Mutating a helical minibinder against 6-carboxy-5,6,7,8-tetrahydropterin synthase

An aspartate on a surface loop was the landmark of this site, offering hydrogen bonds through both its side chain and its backbone. It belonged to the target, 6-carboxy-5,6,7,8-tetrahydropterin synthase from Planctomycetales, and a 93-residue minibinder with two helices lay across it.

Target sequence: MYELRIEREFTAAHALKLYDGTMEPMHEHVWRVLVHVQSAELDAMEVVMDFHELEKTVGDALGPLDGTRLNDVEAFATVNPSAERVAEHIYKAIAPKLPAVVKLTCVTVTEAPGCRASFWQ

Starting binder: RRARLRLLRAVLRRLLRFLRDLREEFEEFMRRFRRKMRRVAEEAEAEGGEGSAEIIADYRIIMRSFRRNMRYFRRELRYLRRRIRRVRRALRQ

Folding the sequences together gives this model.
């Protein structure tokens, strides 16, 4: 197996509904996104896929989130925009846009130093 | 020699495609940025021109995104232009 990893960042704020039903204060993060793709095969250039194509695909997934309050984004209209839900959303935005032989193995977001959430299928 | 020139031309076409894609990504970013800035300005006007804490926070997020994206686009553009220039030189030789 061969693997590529891309790391991109975006800036967004969020606030989660707490267990008692109240909302925490809105606060911003620089979200670090790590994307893992794998293939058993290399293409004619001996790569899993073109890094520029992967960077564009990831960038397109992050564009709607960047510079926003995540609570106002449609994807999070009915769910808390937790790190887990953010990772899931990004995964699902990227996965169908990859070449058929390339598998998206994991999306990890870092909300704060040492605080990461991942999603895979 | 003919195979080499075909390879170099293929690389150039690929790099020009990447440049087009980068330009399109920048244009989409600028559309989102302008829309967000317009929304903040409308909210500020609705509050009598006062900068509420929420409006200031929104402006800060948008501008932090803008600075980060400008660094990204400038870096990628410089890299692509350098590579295109090198391939064009090789094609002339």
């Amino acid at each position: 197996m061969y693997e590529l990893r891309i790391e991109r960042e975006f800036t967004a704020a969020h606030a989660l509904k707490l267990y008692d039903g109240t909302m925490e204060p809105m606060h911003e993060h620089v979200w670090r996104v790590l994307v893992h793709v794998q293939s058993a095969e290399l293409d004619a250039m001996e790569v899993v896929m073109d890094f520029h194509e992967l960077e564009k695909t990831v960038g397109d997934a992050l564009g709607p989130l960047d510079g926003t309050r995540l609570n106002d984004v449609e994807a999070f209209a009915t769910v808390n925009p937790s790190a887990e839900r953010v990772a899931e959303h990004i995964y699902k935005a990227i996965a169908p846009k990859l070449p058929a032989v390339v598998k998206l193995t994991c999306v990890t977001v870092t909300e704060a130093p040492g605080c990461r959430a991942s999603f895979w299928q | 020699r003919r195979a080499r020139l075909r390879l170099l031309r293929a690389v150039l076409r690929r790099l020009l495609r990447f440049l087009r894609d980068l330009r399109e990504e920048f244009e989409e970013f600028m559309r989102r940025f302008r829309r967000k800035m317009r929304r903040v300005a409308e909210e500020a006007e609705a509050e009598g021109g006062e900068g509420s804490a929420e409006i200031i926070a929104d402006y800060r997020i948008i501008m932090r995104s803008f600075r980060r994206n400008m660094r990204y686009f400038r870096r990628e553009l410089r890299y692509l232009r350098r590579r295109i220039r090198r391939v064009r030189r090789a094609l002339r030789q």

All the structures and changes in binding described here were computed, and none was measured at the bench.

The aspartate was Asp66. In the starting design it was hydrogen bonded to Ser65 and Asn69 of the binder's second helix, while Lys36 of the first helix reached its backbone. The second helix also crossed the target's strands around Glu9, Thr11 and Glu28, and the first ran along a target helix bearing His52 and Lys56. Each mutant was made from, and compared with, the best design up to that point, called the template.

1. E76W, in the second helix, scored far below the starting template. Binder Glu76 had sat near the like charge of target Glu55, so replacing it might have looked helpful. With tryptophan there, however, the binder could not be placed reliably on the target. The bulky ring may have been hard to accommodate, but there were no trustworthy new contacts to confirm this.

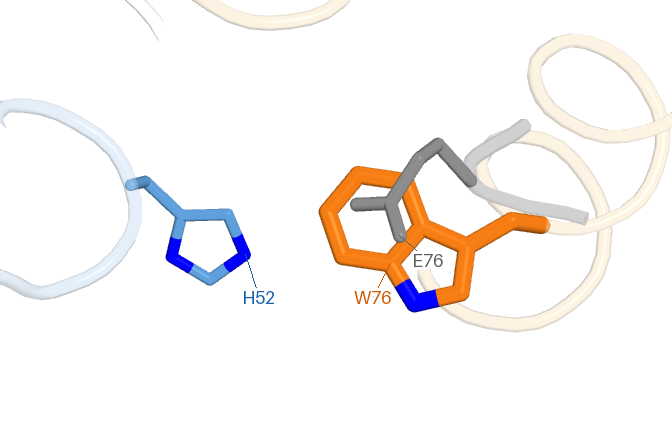
E76W near target His52, with the mutant laid onto the template's pose, the old side chain in gray, the new one in orange and the target residue in blue. Throughout, dashed lines are the polar contacts of just the one model drawn; the text counts only contacts that most of the models share.

2. Predicted affinity decreased with K36A. Binder Lys36 had hydrogen bonded to the backbone of target Asp66 and rested against Gly67, whereas alanine made no lasting contact. Nearby, binder Arg32 left target Pro64 and gained a hydrogen bond to the Gly63 backbone. That apparently did not make up for losing a long hydrogen bond donor that could reach the loop.

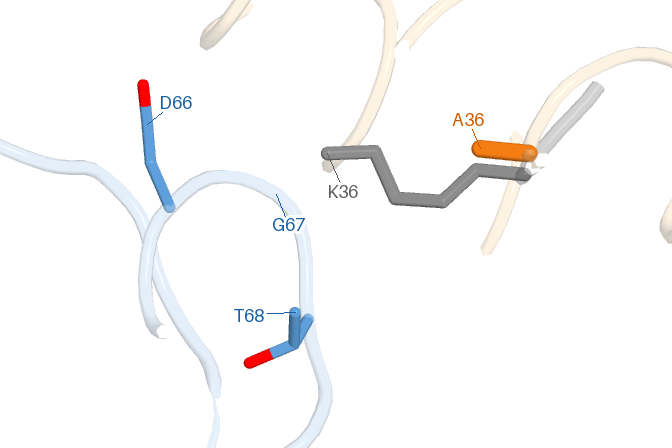
K36A beside target Asp66, Gly67 and Thr68.

3. F18N and Y72R together gave a better predicted binder, which became the template. In the first helix, Phe18 had lain against target Asp50 and His52, and the smaller asparagine kept the His52 contact. In the second helix, Tyr72 had touched target Arg8 and hydrogen bonded to Glu55. Arginine lost that bond but stayed against Arg8, despite their shared positive charge. An amide may suit the polar surface around His52 better than a phenyl ring does, but neither mutation was tested alone, so the gain belonged to the pair.

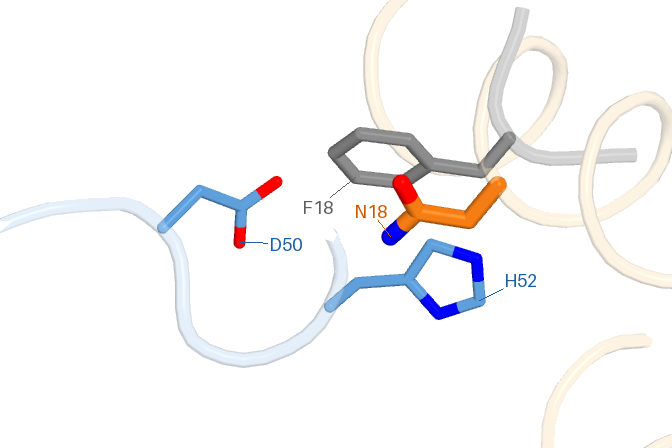
F18N with target Asp50 and His52.

4. A57L was favored by the calculation and was carried forward along with F18N and Y72R. Ala57, in the second helix, had made no persistent contact, while leucine reached target Ala13 and Met26. The binder's neighboring residues also gained contacts: Arg60 with target Glu28, Ile61 with Thr68, and Arg64 with Val30. The likely explanation was that leucine covered a small hydrophobic patch beyond alanine's reach and helped seat this part of the helix.

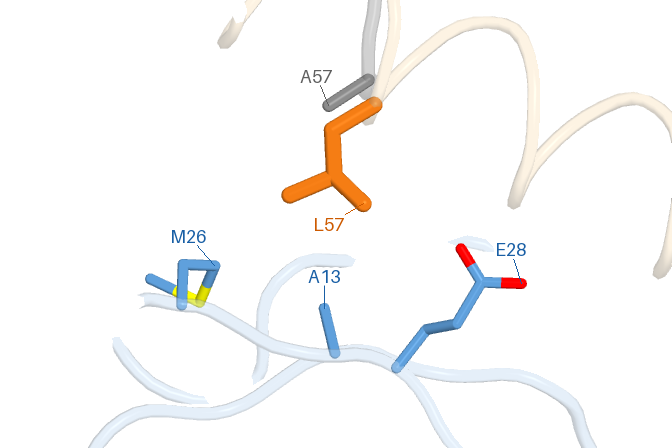
A57L with target Ala13, Met26 and Glu28.

5. L80I scored level with the new template and was not kept. Leu80, farther along the second helix, had leaned on target His52, and the beta-branched isoleucine no longer did so consistently. Binder Arg68 also came near the like charge of target Arg32. The unchanged result suggested that the leucine's contact contributed little.

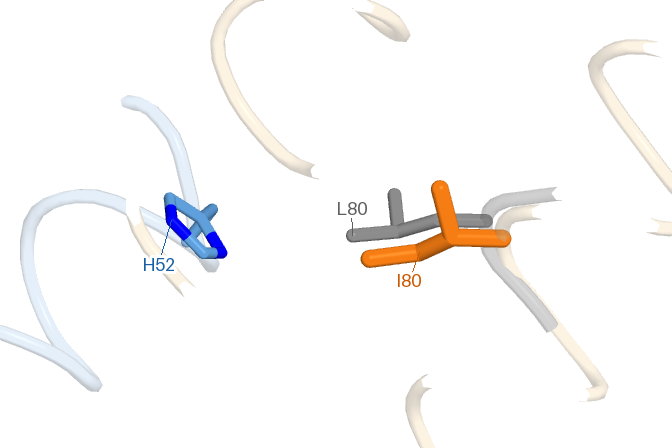
L80I next to target His52.

6. R34E left predicted affinity essentially unchanged, and the template stood. Neither arginine nor glutamate at this first-helix position engaged the target, which was probably why a full charge reversal was tolerated. Elsewhere, binder Arg64 lost its contact with target Val30 and binder Arg68 approached target Arg32, at no evident cost.

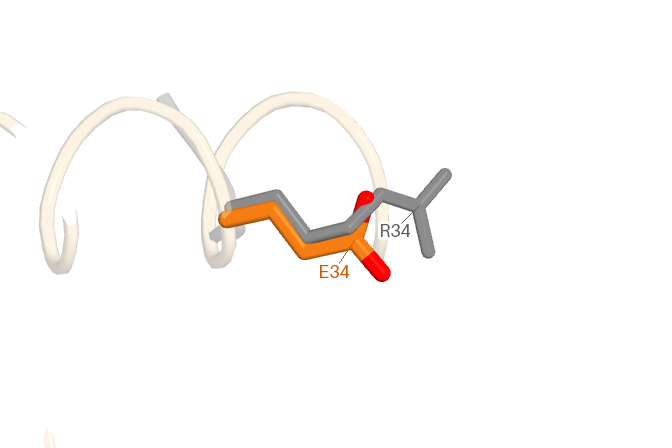
R34E, with no target residue near enough to be drawn.

7. N18L combined with K36T made a far poorer predicted binder. In the template, Asn18 both touched and hydrogen bonded to target His52, and leucine kept only the packing. Threonine at binder position 36 lost the bond to the target's Asp66 backbone and merely grazed Gly67. Among other shifts, binder Asp21 left target Lys56, and binder Glu28 came close to the like charge of target Asp60. Removing hydrogen bonds at two separate points on the first helix plausibly loosened it. The loss of Lys36 echoed K36A, but each mutation's share of the drop remained unknown.

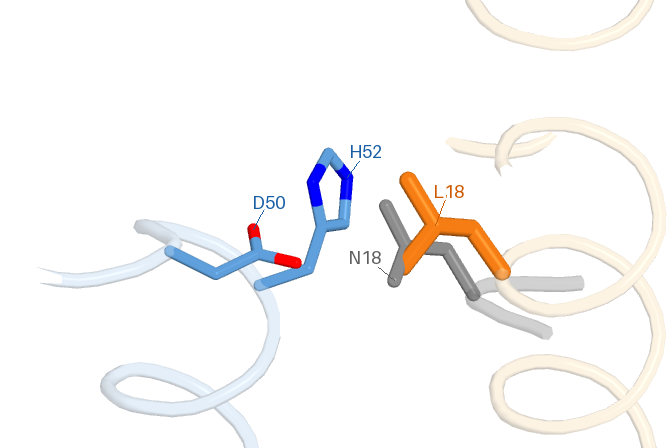
N18L with target Asp50 and His52.

8. The calculation disfavored N69D. Binder Asn69 had hydrogen bonded to target Asp66. Aspartate has nearly the same shape, but it lacks the amide's donor group, and here it set one negative charge beside another. Binder Arg68 gained packing against target Glu9 and a hydrogen bond to Thr11, which seemingly could not offset the lost bond and the repulsion.

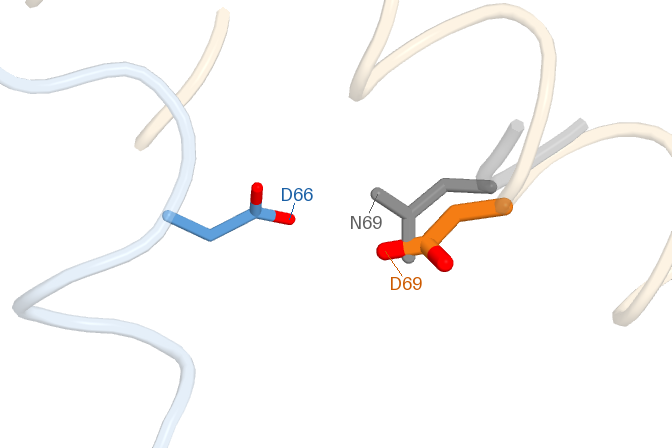
N69D facing target Asp66.

9. With N18F and L57S together, predicted affinity decreased. Restoring phenylalanine at binder position 18 preserved contact with target His52 but removed the hydrogen bond. Serine at position 57 gave up target Ala13 and Met26 and only brushed Glu28, while binder Arg60 and Ile61 lost their packing against target Glu28 and Thr68, respectively. Both mutations removed residues adopted in earlier gains, so either could have contributed, although A57L had already shown the value of the leucine on its own.

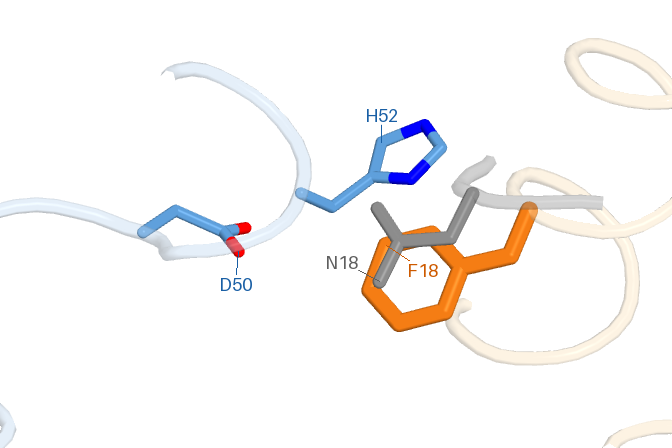
N18F with target Asp50 and His52.

10. R64K paired with L80I scored about the same as the template, which was retained. Lysine at binder position 64 kept the arginine's salt bridge to target Glu28 and its contact with Thr11, but did not reach Val30. Binder Ile80 made only glancing contact with target His52, and binder Arg68 gained contacts with target Glu9 and Thr11. Since L80I alone had been neutral, lysine appeared to be an adequate substitute for this arginine.

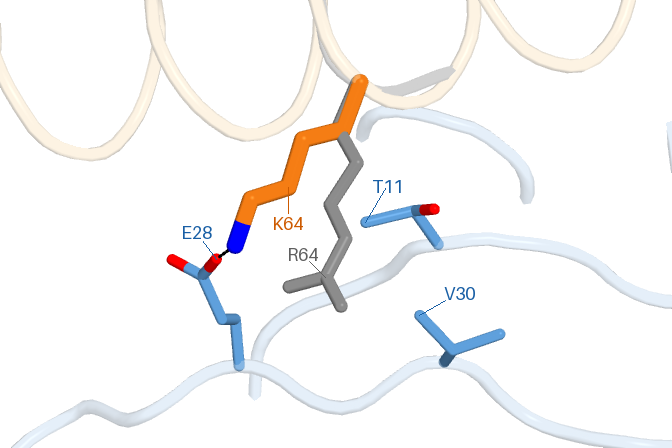
R64K among target Thr11, Glu28 and Val30.

11. E54D was neither favored nor disfavored, and was not adopted. Glu54, in the binder's second helix, had scarcely reached target Arg69. The shorter aspartate lay against that arginine and formed a salt bridge and a backbone hydrogen bond with it. These added contacts did not explain the flat result, though exposed charge pairs often gain little because both partners must give up interactions with water.

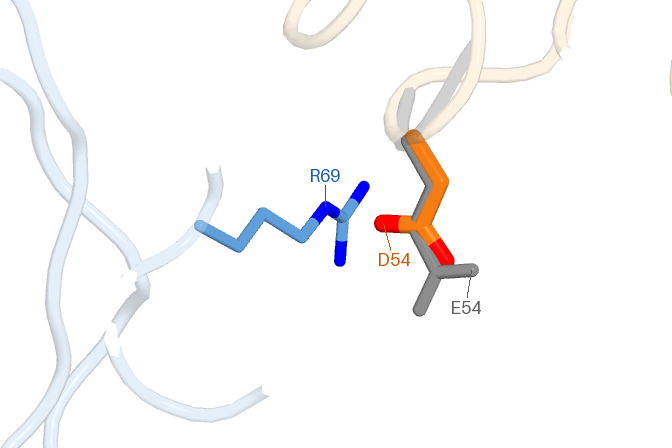
E54D beside target Arg69.

12. Combining A10L with E54D produced no clear change in predicted affinity. Binder position 10, early in the first helix, stayed off the target as either alanine or leucine. Asp54 again rested against target Arg69, this time without the salt bridge, which suggested that the pairing was a loose one. Binder Arg14 also gained packing against target Asp50. In contrast to A57L, this alanine-to-leucine mutation found no surface to cover.

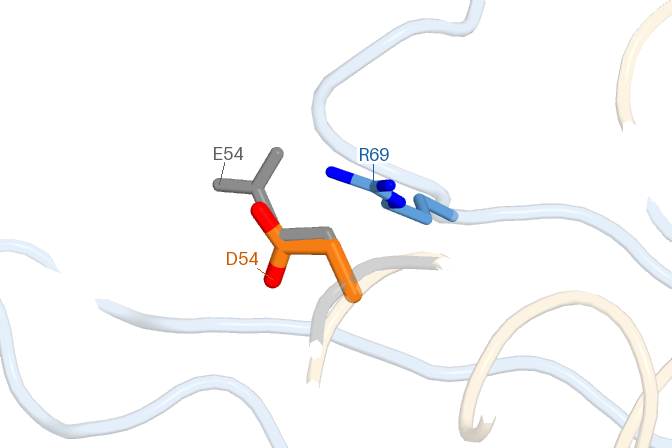
E54D in the double mutant, with target Arg69.

13. I56A with R92A scored on a par with the template. Neither second-helix position held a steady contact with the target before or after mutation. Ile56 was directly next to Leu57 in the binder's sequence, but successive side chains on a helix point about 100 degrees apart, so one can be dispensable while its neighbor sits in the interface.

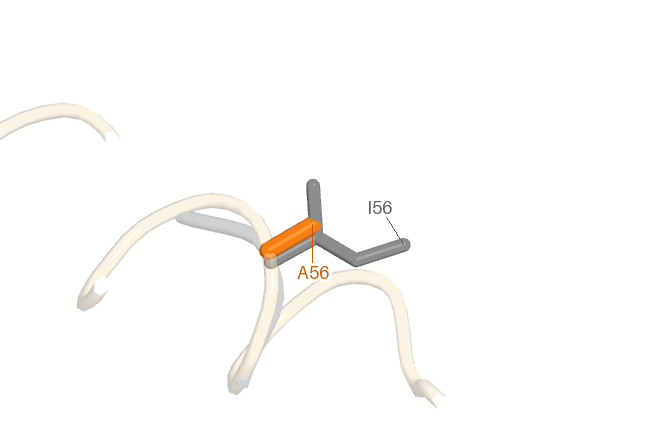
I56A, with no target residue close enough to show.

14. V11R was an equivalent predicted binder and was set aside. Neither valine nor arginine at this first-helix position settled against the target. Farther along the helix, binder Asn18 lost its hydrogen bond to target His52, while binder Asp21 moved against that histidine and bonded to it. One polar partner may simply have stood in for the other.

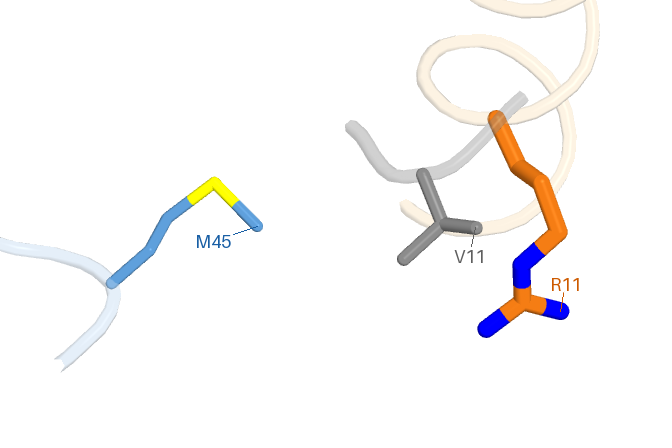
V11R near target Met45.

15. Predicted affinity held steady when V11R was combined with E47N. Neither first-helix position had a lasting target contact in the template or the mutant. The hydrogen bond to target His52 again passed from binder Asn18 to Asp21, as with V11R alone, so removing the charge at position 47 seemed to add nothing.

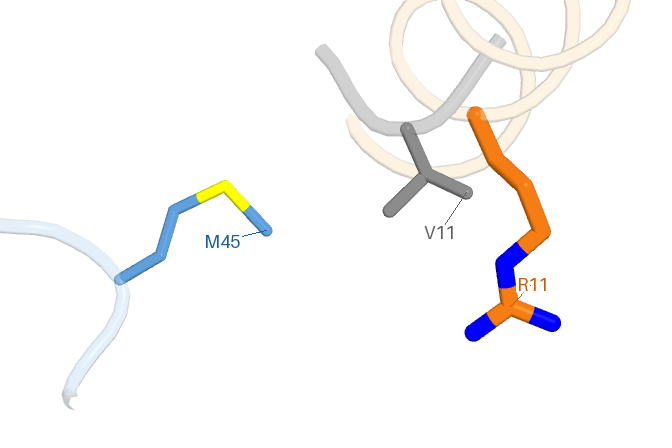
V11R in the double mutant, with target Met45.

16. K36R together with R68W was strongly disfavored by the calculation. Binder Arg36 kept the lysine's bond to the target's Asp66 backbone, added bonds to the backbones of Gly63 and Pro64, and touched Thr68. In the second helix, Arg68 had formed a salt bridge with target Glu9 and lain against Val30, whereas tryptophan only rested on Glu9. The loss of that charge pair and the bulk of the ring were the more obvious suspects. Neither mutation was made alone, however, and the extra hydrogen bonds did not prove that Arg36 was harmless.

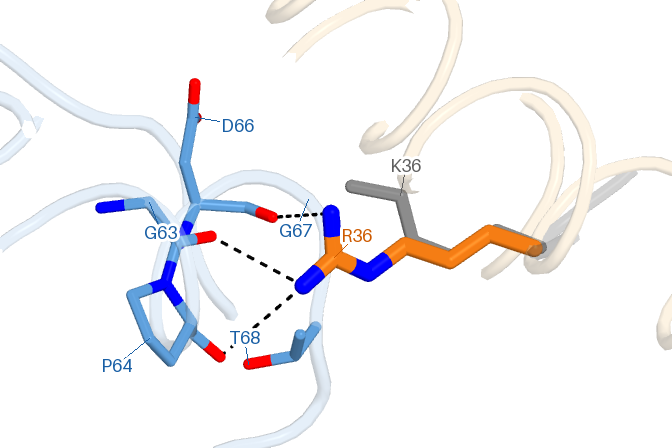
K36R with target Gly63, Pro64, Asp66, Gly67 and Thr68.

17. L91I made no appreciable difference to predicted affinity. This position lay near the binder's C-terminus, and neither isomer engaged the target. Binder Arg64 slipped off target Val30, as it had in other neutral mutants, a further sign that this particular contact mattered little.

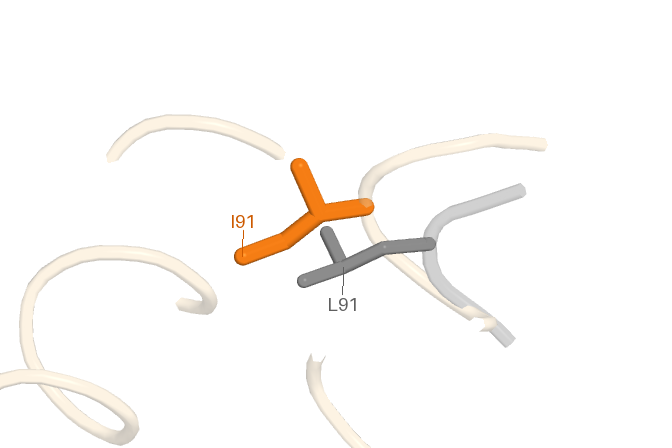
L91I, with no target residue within drawing range.

18. The calculation was indifferent to E43N. Glu43, late in the binder's first helix, had no stable partner on the target, and asparagine found none either. With the other contacts unchanged, the negative charge here appeared unimportant to the interface.

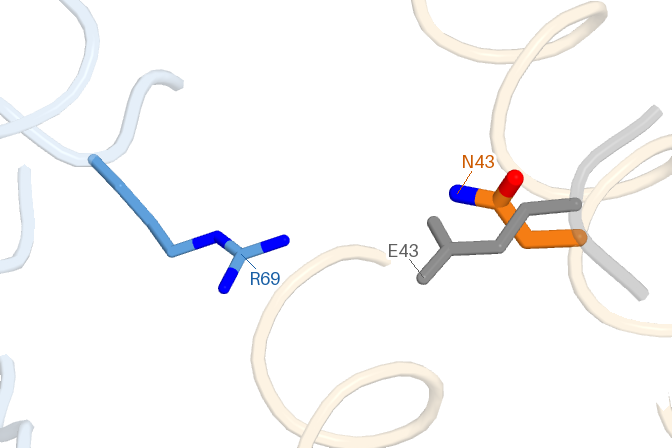
E43N near target Arg69.

19. R64N scored about even with the template and was not carried forward. Asparagine at binder position 64 stayed against target Thr11, replaced the salt bridge to Glu28 with a hydrogen bond, and lost Val30. Binder Arg68 meanwhile gained packing against target Glu9. Taken with the lysine mutant, this suggested that a polar partner for Glu28 was enough at position 64, with or without a positive charge.

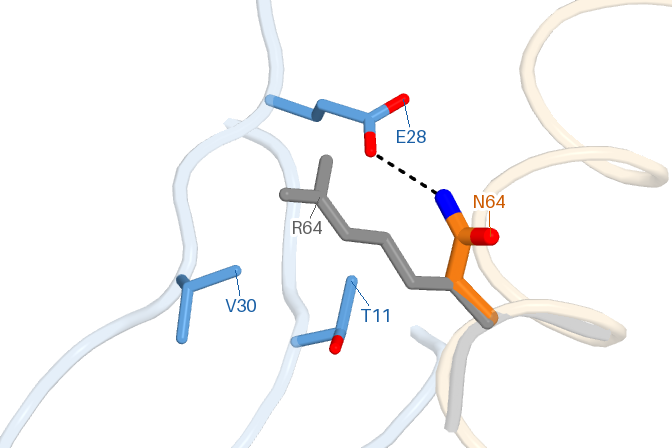
R64N among target Thr11, Glu28 and Val30.

The best design overall was mutant 4, carrying F18N, A57L and Y72R. It scored far above the starting binder, and its interface was predicted with confidence.

Final binder: RRARLRLLRAVLRRLLRNLRDLREEFEEFMRRFRRKMRRVAEEAEAEGGEGSAEIILDYRIIMRSFRRNMRRFRRELRYLRRRIRRVRRALRQ

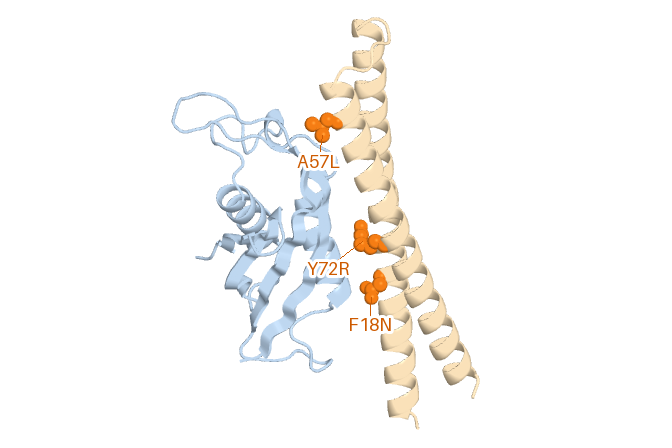
The whole final complex, with the target in pale blue, the binder in pale orange and the side chains that differ from the start as orange spheres.

Against this target, the predictions favored a largely polar interface with a well-placed hydrophobic anchor. The clearest single gain came from leucine at binder position 57, over target Ala13 and Met26, one helical turn from where Ile61 met the target's strands and loop. Around target Asp66 they favored hydrogen bond donors: Lys36 for the backbone and the neutral Asn69, accompanied by Ser65, which was never varied. Asn18 against target His52 and Arg72 against target Arg8 were favored as a pair. On the strands, the best design matched target Glu9 with Arg68 and target Glu28 with Arg60 and Arg64, though lysine or asparagine also served at position 64.

The predictions argued against shortening Lys36, placing an acid at position 69 beside target Asp66, or putting tryptophan at position 76. Tryptophan at 68, serine at 57 and hydrophobic residues at 18 were also suspect, but that evidence came only from double mutants. Mutations away from the interface and extra contacts with target Arg69 brought no predicted benefit.